# A helical minibinder for a folate-pathway diphosphokinase

A site built largely from loops, with acidic, basic and aromatic side chains close together, poses a mixed chemical problem. A binder must cover the nonpolar surfaces while leaving the charged and polar groups suitably paired. The target here is 2-amino-4-hydroxy-6-hydroxymethyldihydropteridine diphosphokinase from a Chloroflexota bacterium, and the binder is an 85-residue protein that meets it with three helices and a loop. All structures and effects described are computed, and none is measured by experiment.

Target sequence: MSTKVSIFLGLGANLGDRRATLRAAAQRIREVVTDVRVSSLYESEAWGVTDQPMFLNAVACGLTDLQPLELLEAMQSIETELGRVRNARWGPRAIDIDILLYGAESIDEPRLVVPHPYMTQRSFVLRPLADLAAGLTLPDGSLVGEWLTTVSQDELRRIEGPSWAD

Starting binder: GVEDLTLAELKRLRERLIDIMGDLQRQAEEAVGPEAIIMFRWGVPDGYPPEKRAIFEGLNAEYQRYNKVLAAVIDEIARQEAAQQ

Backbone model:
């Protein structure tokens, strides 16, 4: 019996038909990750500026038998497929898929850092993450729900429940 | 405005904007390090070195100005292509 690992993915889009892009990403994630659940869909301003295209953000969770770098490569492949603007190291992207958590592991590799190093400072991640797992502890023992109380949610608006991904 | 451009003009503008924005990200990575790409997506973390933060924020402000135009161009391309159905 193979043992699958629980993972959490951050999803973001701010160009074109953002909802359609996120829905397509969720559908492609279901082809690779089992038992996928998604948060509500949230809208936020682009970090650091006003009067800019607003992001739609969500979190997805599920189970994987892929190793961390294999999961990274699978998520990058989905980003490439859905990124109609261009597939390049630099330049704007239609979809961002970030690995937030991989089981209880701490990973510090040149290509992958888990828990994602910025996640405890961003309401656009913490809010949807708490939808799925408010009582979740991070590898250092801290609680997602407590981190959520330390960030402003003033710029964040819930758009739609989890059916956005159906 | 972008609504006055032909589809061909819009597509050329889109490509030019993508090139400019990619070059801004390359400049940021060269100036402050590989974490710059993450910071365009996630913002500058607490406690980041102030001199590097200032450099990044200048480049990001330019990037975001182009991103606003790019979003409008992408939307107008989609509108014109739908009208050709």
């Amino acid at each position: 019996m193979s043992t699958k690992v629980s993972i959490f993915l951050g999803l973001g889009a701010n160009l074109g038909d953002r909802r359609a892009t996120l829905r397509a990403a969720a559908q492609r994630i279901r082809e690779v990750v089992t038992d996928v659940r998604v948060s509500s869909l949230y809208e936020s301003e682009a970090w650091g500026v006003t009067d800019q295209p607003m992001f739609l953000n969500a979190v997805a969770c599920g189970l994987t038998d892929l190793q961390p770098l294999e999961l990274l490569e699978a998520m990058q492949s989905i980003e490439t497929e859905l990124g109609r603007v261009r597939n390049a190291r630099w330049g704007p992207r239609a979809i961002d898929i970030d690995i937030l958590l991989y089981g209880a592991e701490s990973i510090d590799e040149p290509r992958l850092v888990v828990p994602h190093p910025y996640m405890t400072q961003r309401s656009f991640v913490l809010r949807p993450l708490a939808d799925l797992a408010a009582g979740l502890t991070l590898p250092d023992g801290s609680l997602v729900g407590e981190w959520l109380t330390t960030v402003s949610q003033d710029e964040l608006r819930r758009i739609e429940g989890p059916s956005w991904a159906d | 405005g972008v609504e006055d451009l032909t589809l061909a003009e819009l597509k050329r503008l889109r490509e030019r904007l993508i090139d400019i924005m990619g070059d801004l990200q390359r400049q940021a990575e060269e100036a402050v390090g590989p974490e710059a790409i993450i910071m365009f997506r996630w913002g500058v973390p607490d406690g980041y070195p102030p001199e590097k933060r200032a450099i990044f924020e200048g480049l990001n402000a330019e990037y975001q100005r182009y991103n606003k135009v790019l979003a409008a161009v992408i939307d107008e391309i989609a509108r014109q292509e739908a009208a050709q159905q």

Each variant is made from the running best and compared with it.

## Helix 2 and its surroundings

Once M21Q and W42F are introduced, the predicted interaction with the target strengthens. On binder helix 1, Gln21 rests against target Pro92 as methionine did. On helix 2, Phe42 gives up tryptophan's hydrogen bond to target Asp98 and its reach to Leu100 and Met119. It still packs against target Asp98, His116, Tyr118, Phe124 and Val125 and keeps a backbone hydrogen bond to Arg122. The smaller ring may fit this pocket more easily, although neither mutation is tested alone. Both are carried forward.

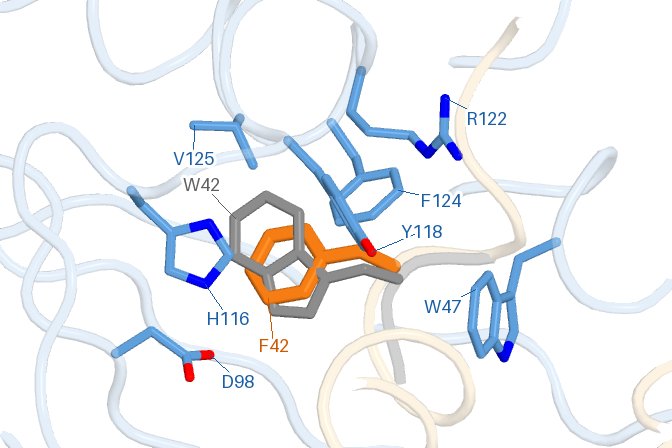
W42F near target Asp98, His116, Tyr118 and Phe124, with the old side chain in gray, the new one in orange and target residues in blue. Dashes in these pictures mark polar contacts in a single prediction; a bond that most other predictions lack is treated as absent in the text.

As long as Q21K and R41Y are included, the binder is expected to fall far short of the running best. No reliable bound arrangement emerges. Binder Arg41, on helix 2, forms salt bridges with target Asp96 and Asp98, which neutral tyrosine cannot reproduce. That is a plausible cause, though a new charge beside target Pro92 may also matter.

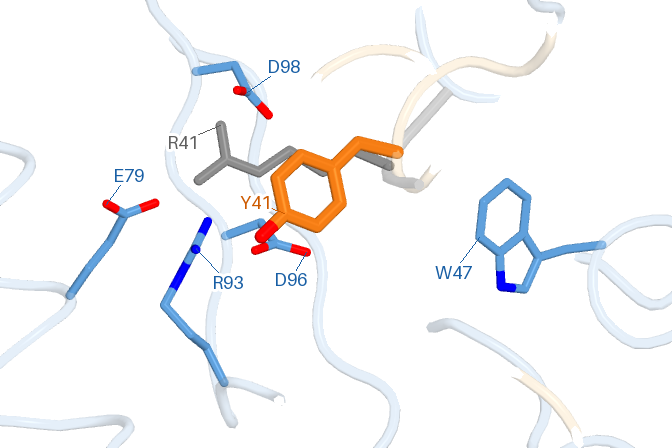
R41Y, laid onto the earlier design's pose, near target Arg93, Asp96 and Asp98.

With E29G and F42L, the binder is predicted to hold the target less firmly. Binder Leu42 retains target Tyr118 and Phe124 but no longer packs on Asp98, His116 or Val125, suggesting an underfilled pocket. Glycine at binder position 29 removes only a faint contact with target Trp90, but may also destabilize helix 1.

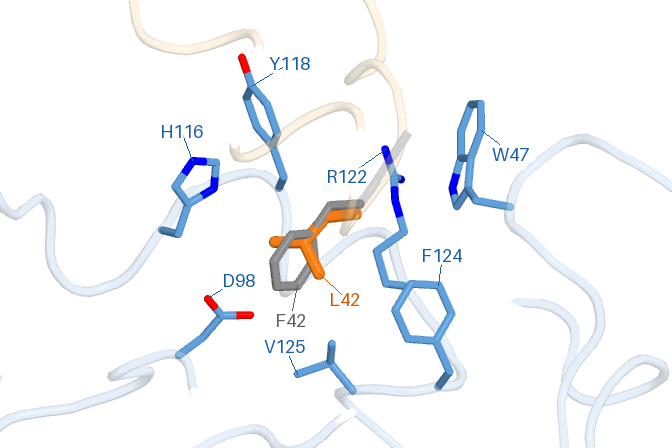
F42L among target Asp98, His116, Tyr118, Phe124 and Val125.

## The flanking helices

With K68R, the modelled complex seems about as tightly bound. On binder helix 3, Lys68 forms a salt bridge with target Asp51, whereas arginine lies against Gln52 instead. The new packing may offset the lost ion pair, or that pair may contribute little. Lysine stays.

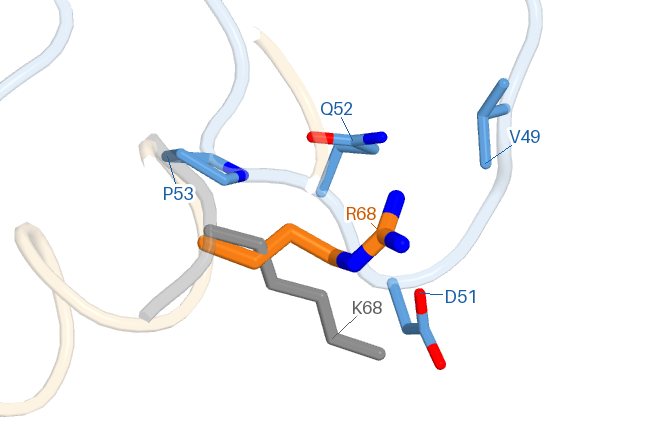
K68R beside target Asp51, Gln52 and Pro53.

For Q25N, the prediction is weaker binding than the running best. Binder Gln25, on helix 1, lies along target Trp90 and Gly91 and hydrogen-bonds to the Gly91 backbone. Asparagine, a methylene shorter, bonds to the Trp90 backbone instead and loses the Gly91 packing. Since a hydrogen bond survives, the shorter reach is the likelier cost.

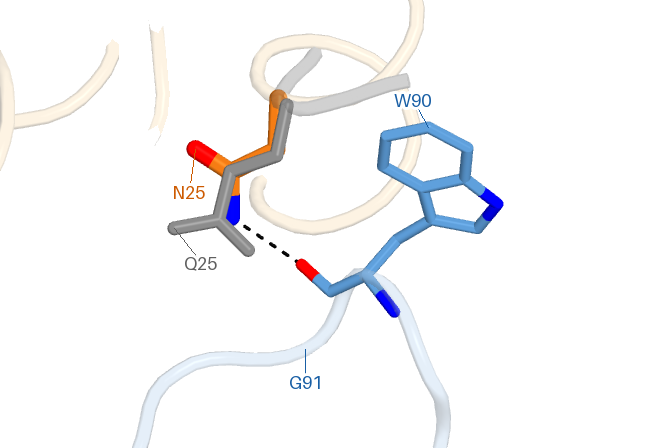
Q25N against target Trp90 and Gly91.

Once Q25R and R41G are introduced, the predicted interaction weakens sharply. The binder has no dependable placement, so new contacts cannot be assigned. Glycine removes the side chain that pairs with target Asp96 and Asp98, while Arg25 brings bulk and charge to the target's Trp90 loop. Both variants lacking binder Arg41 fare very poorly, which suggests its importance without isolating it.

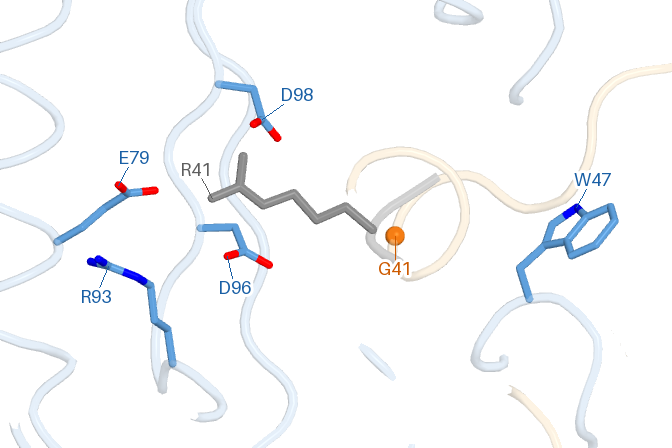
R41G near target Arg93, Asp96 and Asp98.

As long as Y63W and A71V are present, the binder is expected to trail the running best by a wide margin. Again the model settles on no convincing complex. On binder helix 3, Tyr63 only grazes target Gly91 and Pro92, and Ala71 sits against Pro53. Both replacements are larger, so crowding at either position is possible.

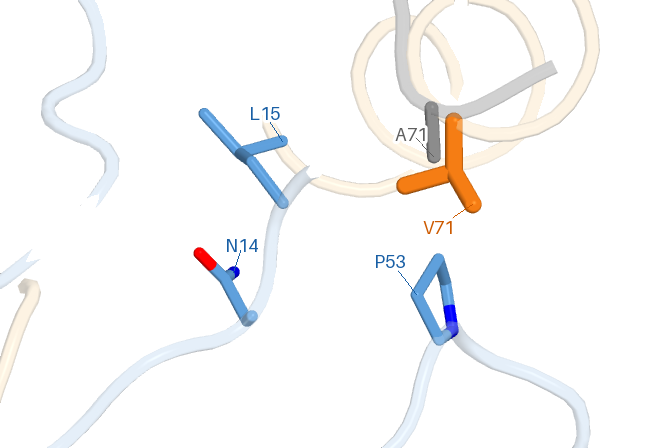
A71V near target Asn14, Leu15 and Pro53.

With Y63L alone, the binder is predicted to hold the target far less firmly. Its placement is too uncertain to interpret, and the light contact of binder Tyr63 with target Gly91 and Pro92 does not explain so large an effect. Tyrosine may help support the binder's own fold, a role that neither leucine nor tryptophan need share.

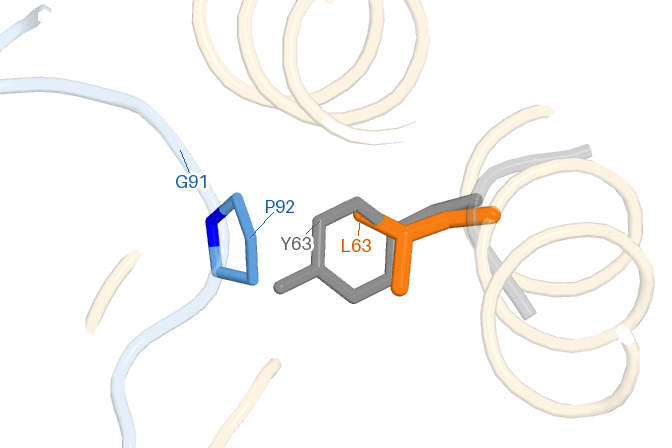
Y63L beside target Gly91 and Pro92.

With N67I and L70M, the modelled complex seems much more loosely bound. On binder helix 3, Asn67 lightly touches target Asn14, Leu15, Pro53 and Pro92, whereas isoleucine packs on Pro53 and has no polar group to offer. Binder Met70 loses leucine's packing on target Pro92 and only brushes Leu15. Either lost polarity or poorer coverage of the proline could be responsible.

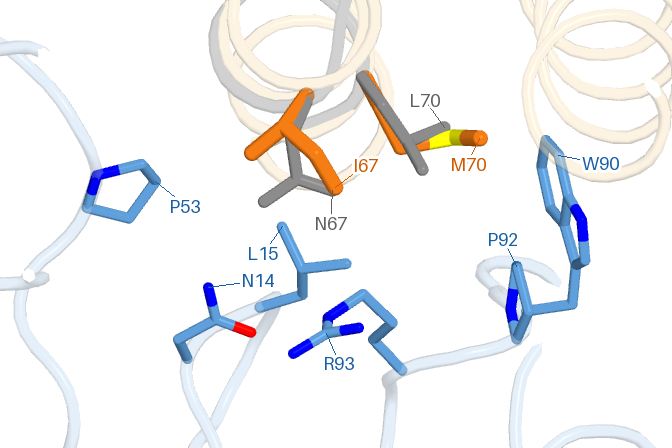
N67I and L70M near target Asn14, Leu15, Pro53 and Pro92.

For E35L with D75Q, the prediction is much weaker binding. On binder helix 2, position 35 exchanges a marginal contact with target Tyr118 for one with Pro117, and Met39 loses its packing on Tyr118. On helix 3, position 75 loses a slight contact with target Gly16. These small shifts hardly account for the outcome, though removing acidic groups may be unfavorable near an arginine-rich surface.

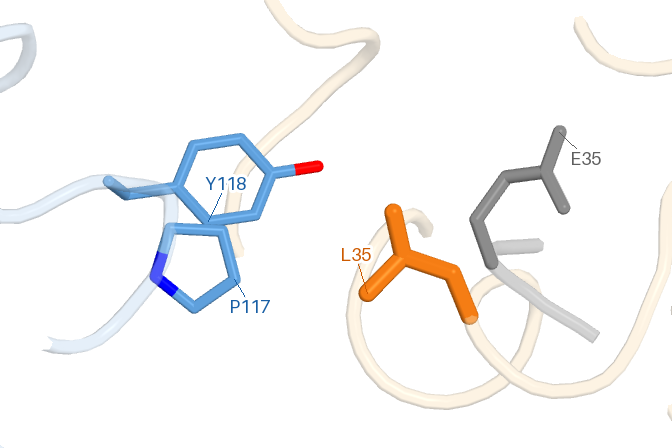
E35L beside target Pro117 and Tyr118.

## Helix 1 and the Trp90 loop

Once R14E is introduced, the predicted interaction strengthens. Neither side chain at binder position 14 makes a persistent target contact in this comparison, so direct contacts give no explanation. Helix 1 faces a target loop carrying Arg84, Arg86 and Arg89, and reversing the charge plausibly replaces repulsion with attraction. Glu14 is carried forward.

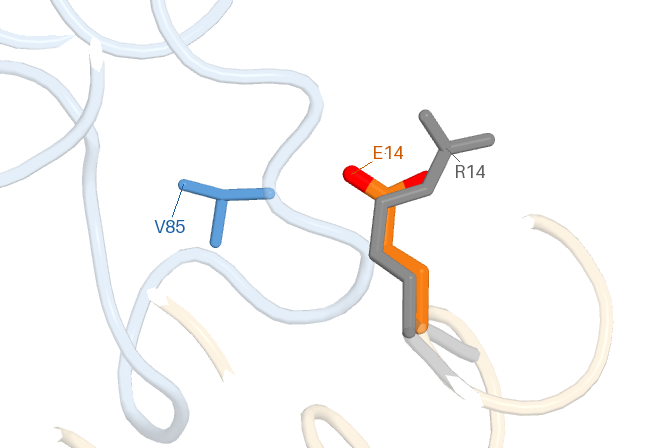
R14E near target Val85.

As long as Q25M and L59F are included, the binder is expected to track the running best closely. Binder Met25 cannot make glutamine's hydrogen bond to the target Gly91 backbone, but it packs along both Trp90 and Gly91. Binder position 59 stays clear of the target with either side chain. A long, unbranched residue at position 25 may therefore suffice without the hydrogen bond. Neither mutation is retained.

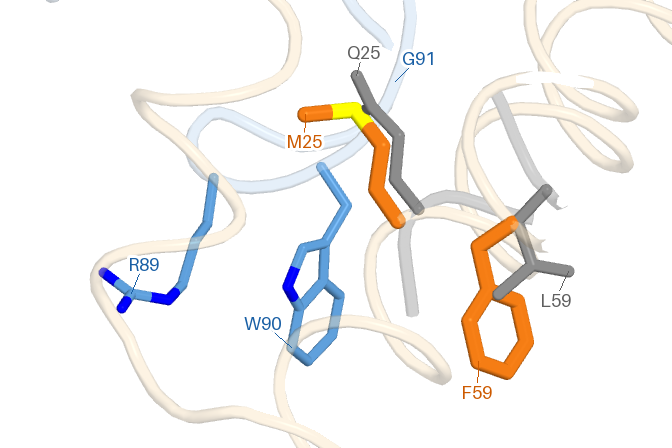
Q25M and L59F, with target Arg89, Trp90 and Gly91.

With I18V and G22F, the binder is predicted to hold the target less firmly. Binder Val18 keeps target Pro92 and adds Arg86, while Phe22 packs on Trp90 where glycine only skimmed Trp90, Gly91 and Pro92. The added contacts do not explain the decline. One possibility is that a large ring at position 22 prevents helix 1 from settling close to the loop.

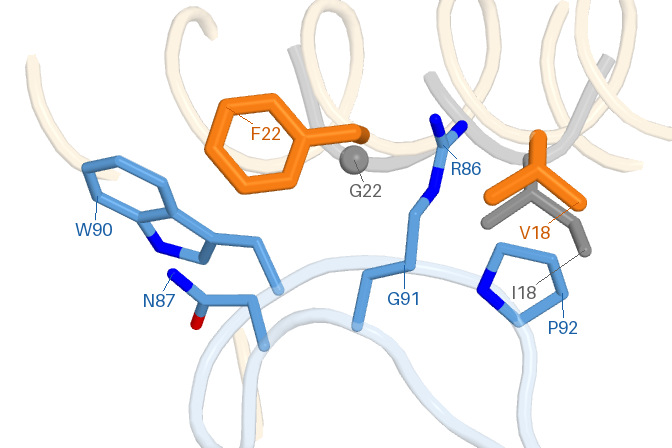
I18V and G22F near target Arg86, Trp90, Gly91 and Pro92.

With E29K, the modelled complex seems just as tightly bound. In the running best, binder Glu29 forms a salt bridge with target Arg89 and a hydrogen bond to Trp90. Lysine loses both and merely brushes Trp90, suggesting that these polar contacts contribute little, perhaps because water competes for them. The running best is unchanged.

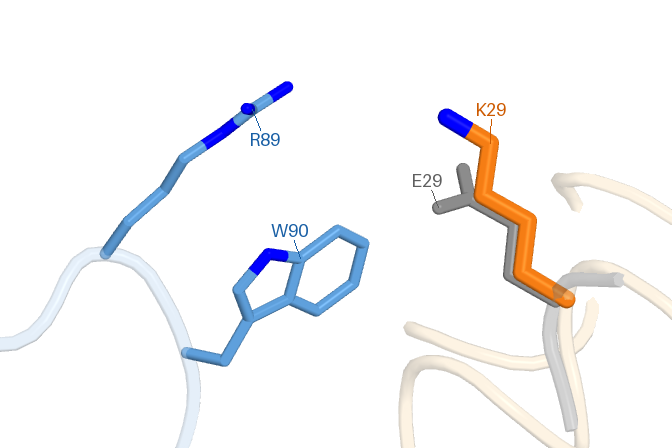
E29K beside target Arg89 and Trp90.

## Contacts across the three helices

For E29K with N67Q, the prediction is improved binding relative to the running best. Binder Lys29 again makes only faint contact with target Trp90. On helix 3, Gln67 hydrogen-bonds to target Asn14, which the shorter asparagine scarcely reached. Binder Arg41 also gains a salt bridge with target Asp96, and the backbone hydrogen bond of binder Gly43 shifts from target Arg122 to Tyr118. Because E29K alone is neutral, N67Q is the likely source of the gain. Both are carried forward.

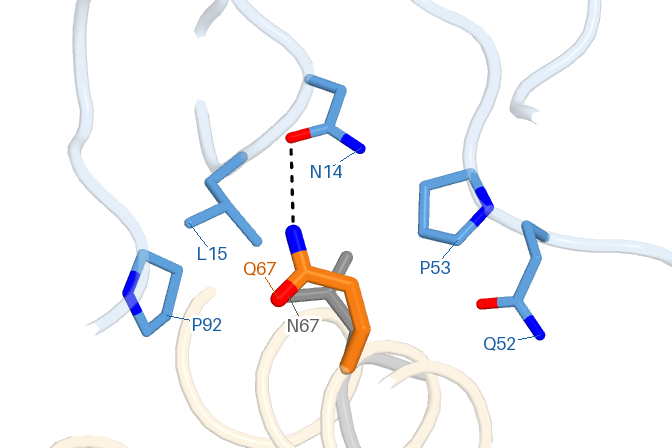
N67Q among target Asn14, Leu15, Gln52, Pro53 and Pro92.

Once E14Q and I38L are introduced, the predicted interaction weakens. In the running best, binder Glu14 now forms a salt bridge with target Arg84, and glutamine loses this contact altogether. On binder helix 2, Leu38 keeps target Tyr118 but loses isoleucine's packing on His116. The result fits a preference for negative charge at position 14, although the altered branching at position 38 may share the cost.

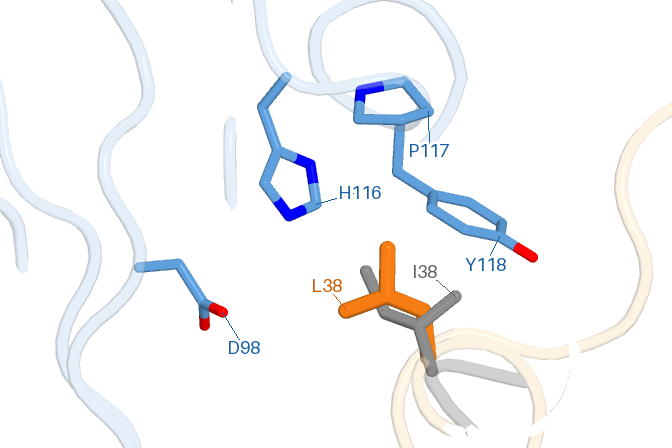
I38L near target His116, Pro117 and Tyr118.

As long as I38L and Q67F are included, the binder is expected to underperform the running best greatly. Binder Leu38 again misses target His116. Binder Phe67 packs broadly on target Asn14, Leu15, Gln52, Pro53 and Pro92 but forfeits the Asn14 hydrogen bond, and its neighbors Gln64 and Leu70 lose their packing on target Gln52 and Leu15, respectively. The ring may push helix 3 out of place. Together with the N67I variant, this suggests a preference for a polar side chain here, though neither hydrophobic replacement is tested alone.

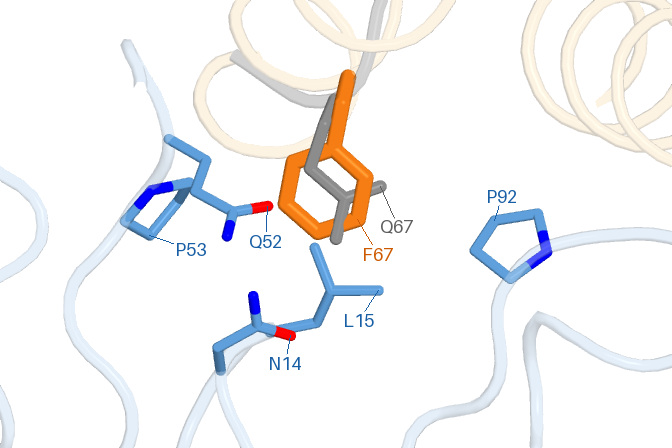
Q67F among target Asn14, Leu15, Gln52, Pro53 and Pro92.

With Q25L and I77H, the binder is predicted to hold the target far less firmly. Binder Leu25 packs on target Trp90 and Gly91 without the backbone hydrogen bond, and binder Arg26 loses its contact with Trp90. On helix 3, His77 loses isoleucine's slight contact with target Arg84. The methionine variant tolerates loss of the same hydrogen bond, so leucine's branched shape or the histidine substitution is a more plausible cause.

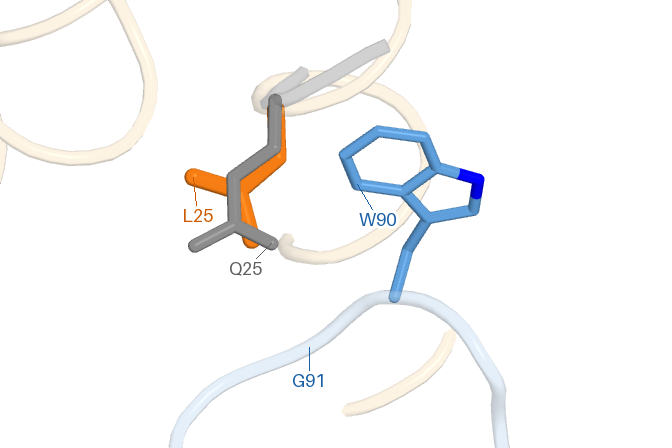
Q25L against target Trp90 and Gly91.

## The complete interface

The best design overall is the variant that adds E29K and N67Q to the earlier M21Q, W42F and R14E. It is predicted to bind far better than the starting design, and its interface is modelled with confidence.

Final binder: GVEDLTLAELKRLEERLIDIQGDLQRQAKEAVGPEAIIMFRFGVPDGYPPEKRAIFEGLNAEYQRYQKVLAAVIDEIARQEAAQQ

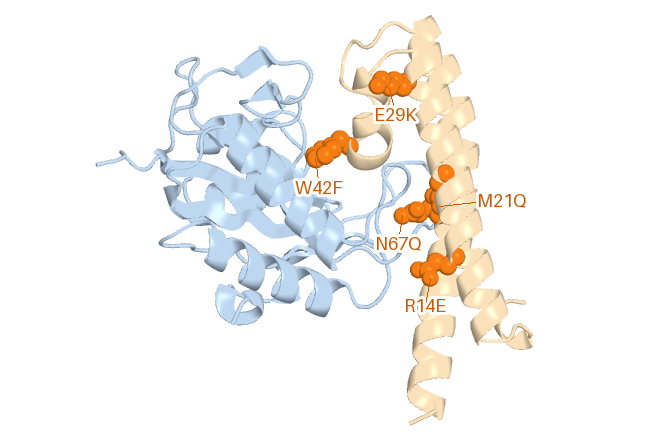
The final complex, with the target in pale blue, the binder in pale orange and the side chains that differ from the start as orange spheres.

## What the target wants from a binder

On binder helix 2, the predictions favor Arg41 opposite target Asp96 and Asp98, and a phenylalanine-sized ring at position 42 in the pocket lined by target His116, Tyr118 and Phe124. Binder Ile38 covers target His116 and Tyr118, while the backbone of binder residues 42 to 46 hydrogen-bonds to target Tyr118, Gln121 and Arg122.

On helix 1, they favor an acidic residue at position 14 near target Arg84, and a long, unbranched glutamine or methionine at position 25 along target Trp90 and Gly91. On helix 3, they favor keeping Tyr63 and using Gln67 to reach target Asn14, with binder Leu70 and Ala71 against target Pro92 and Pro53. Binder position 29 accepts either charge, and position 68 accepts lysine or arginine.

The predictions argue against shortening Gln25 or replacing Tyr63. Less certainly, since the evidence comes from paired mutations, they also disfavor removing Arg41, placing leucine at 38 or 42, adding bulk at 22 or 71, and making position 67 hydrophobic. Side chains matched to this site in length, shape and charge appear to serve better than those that simply add contact.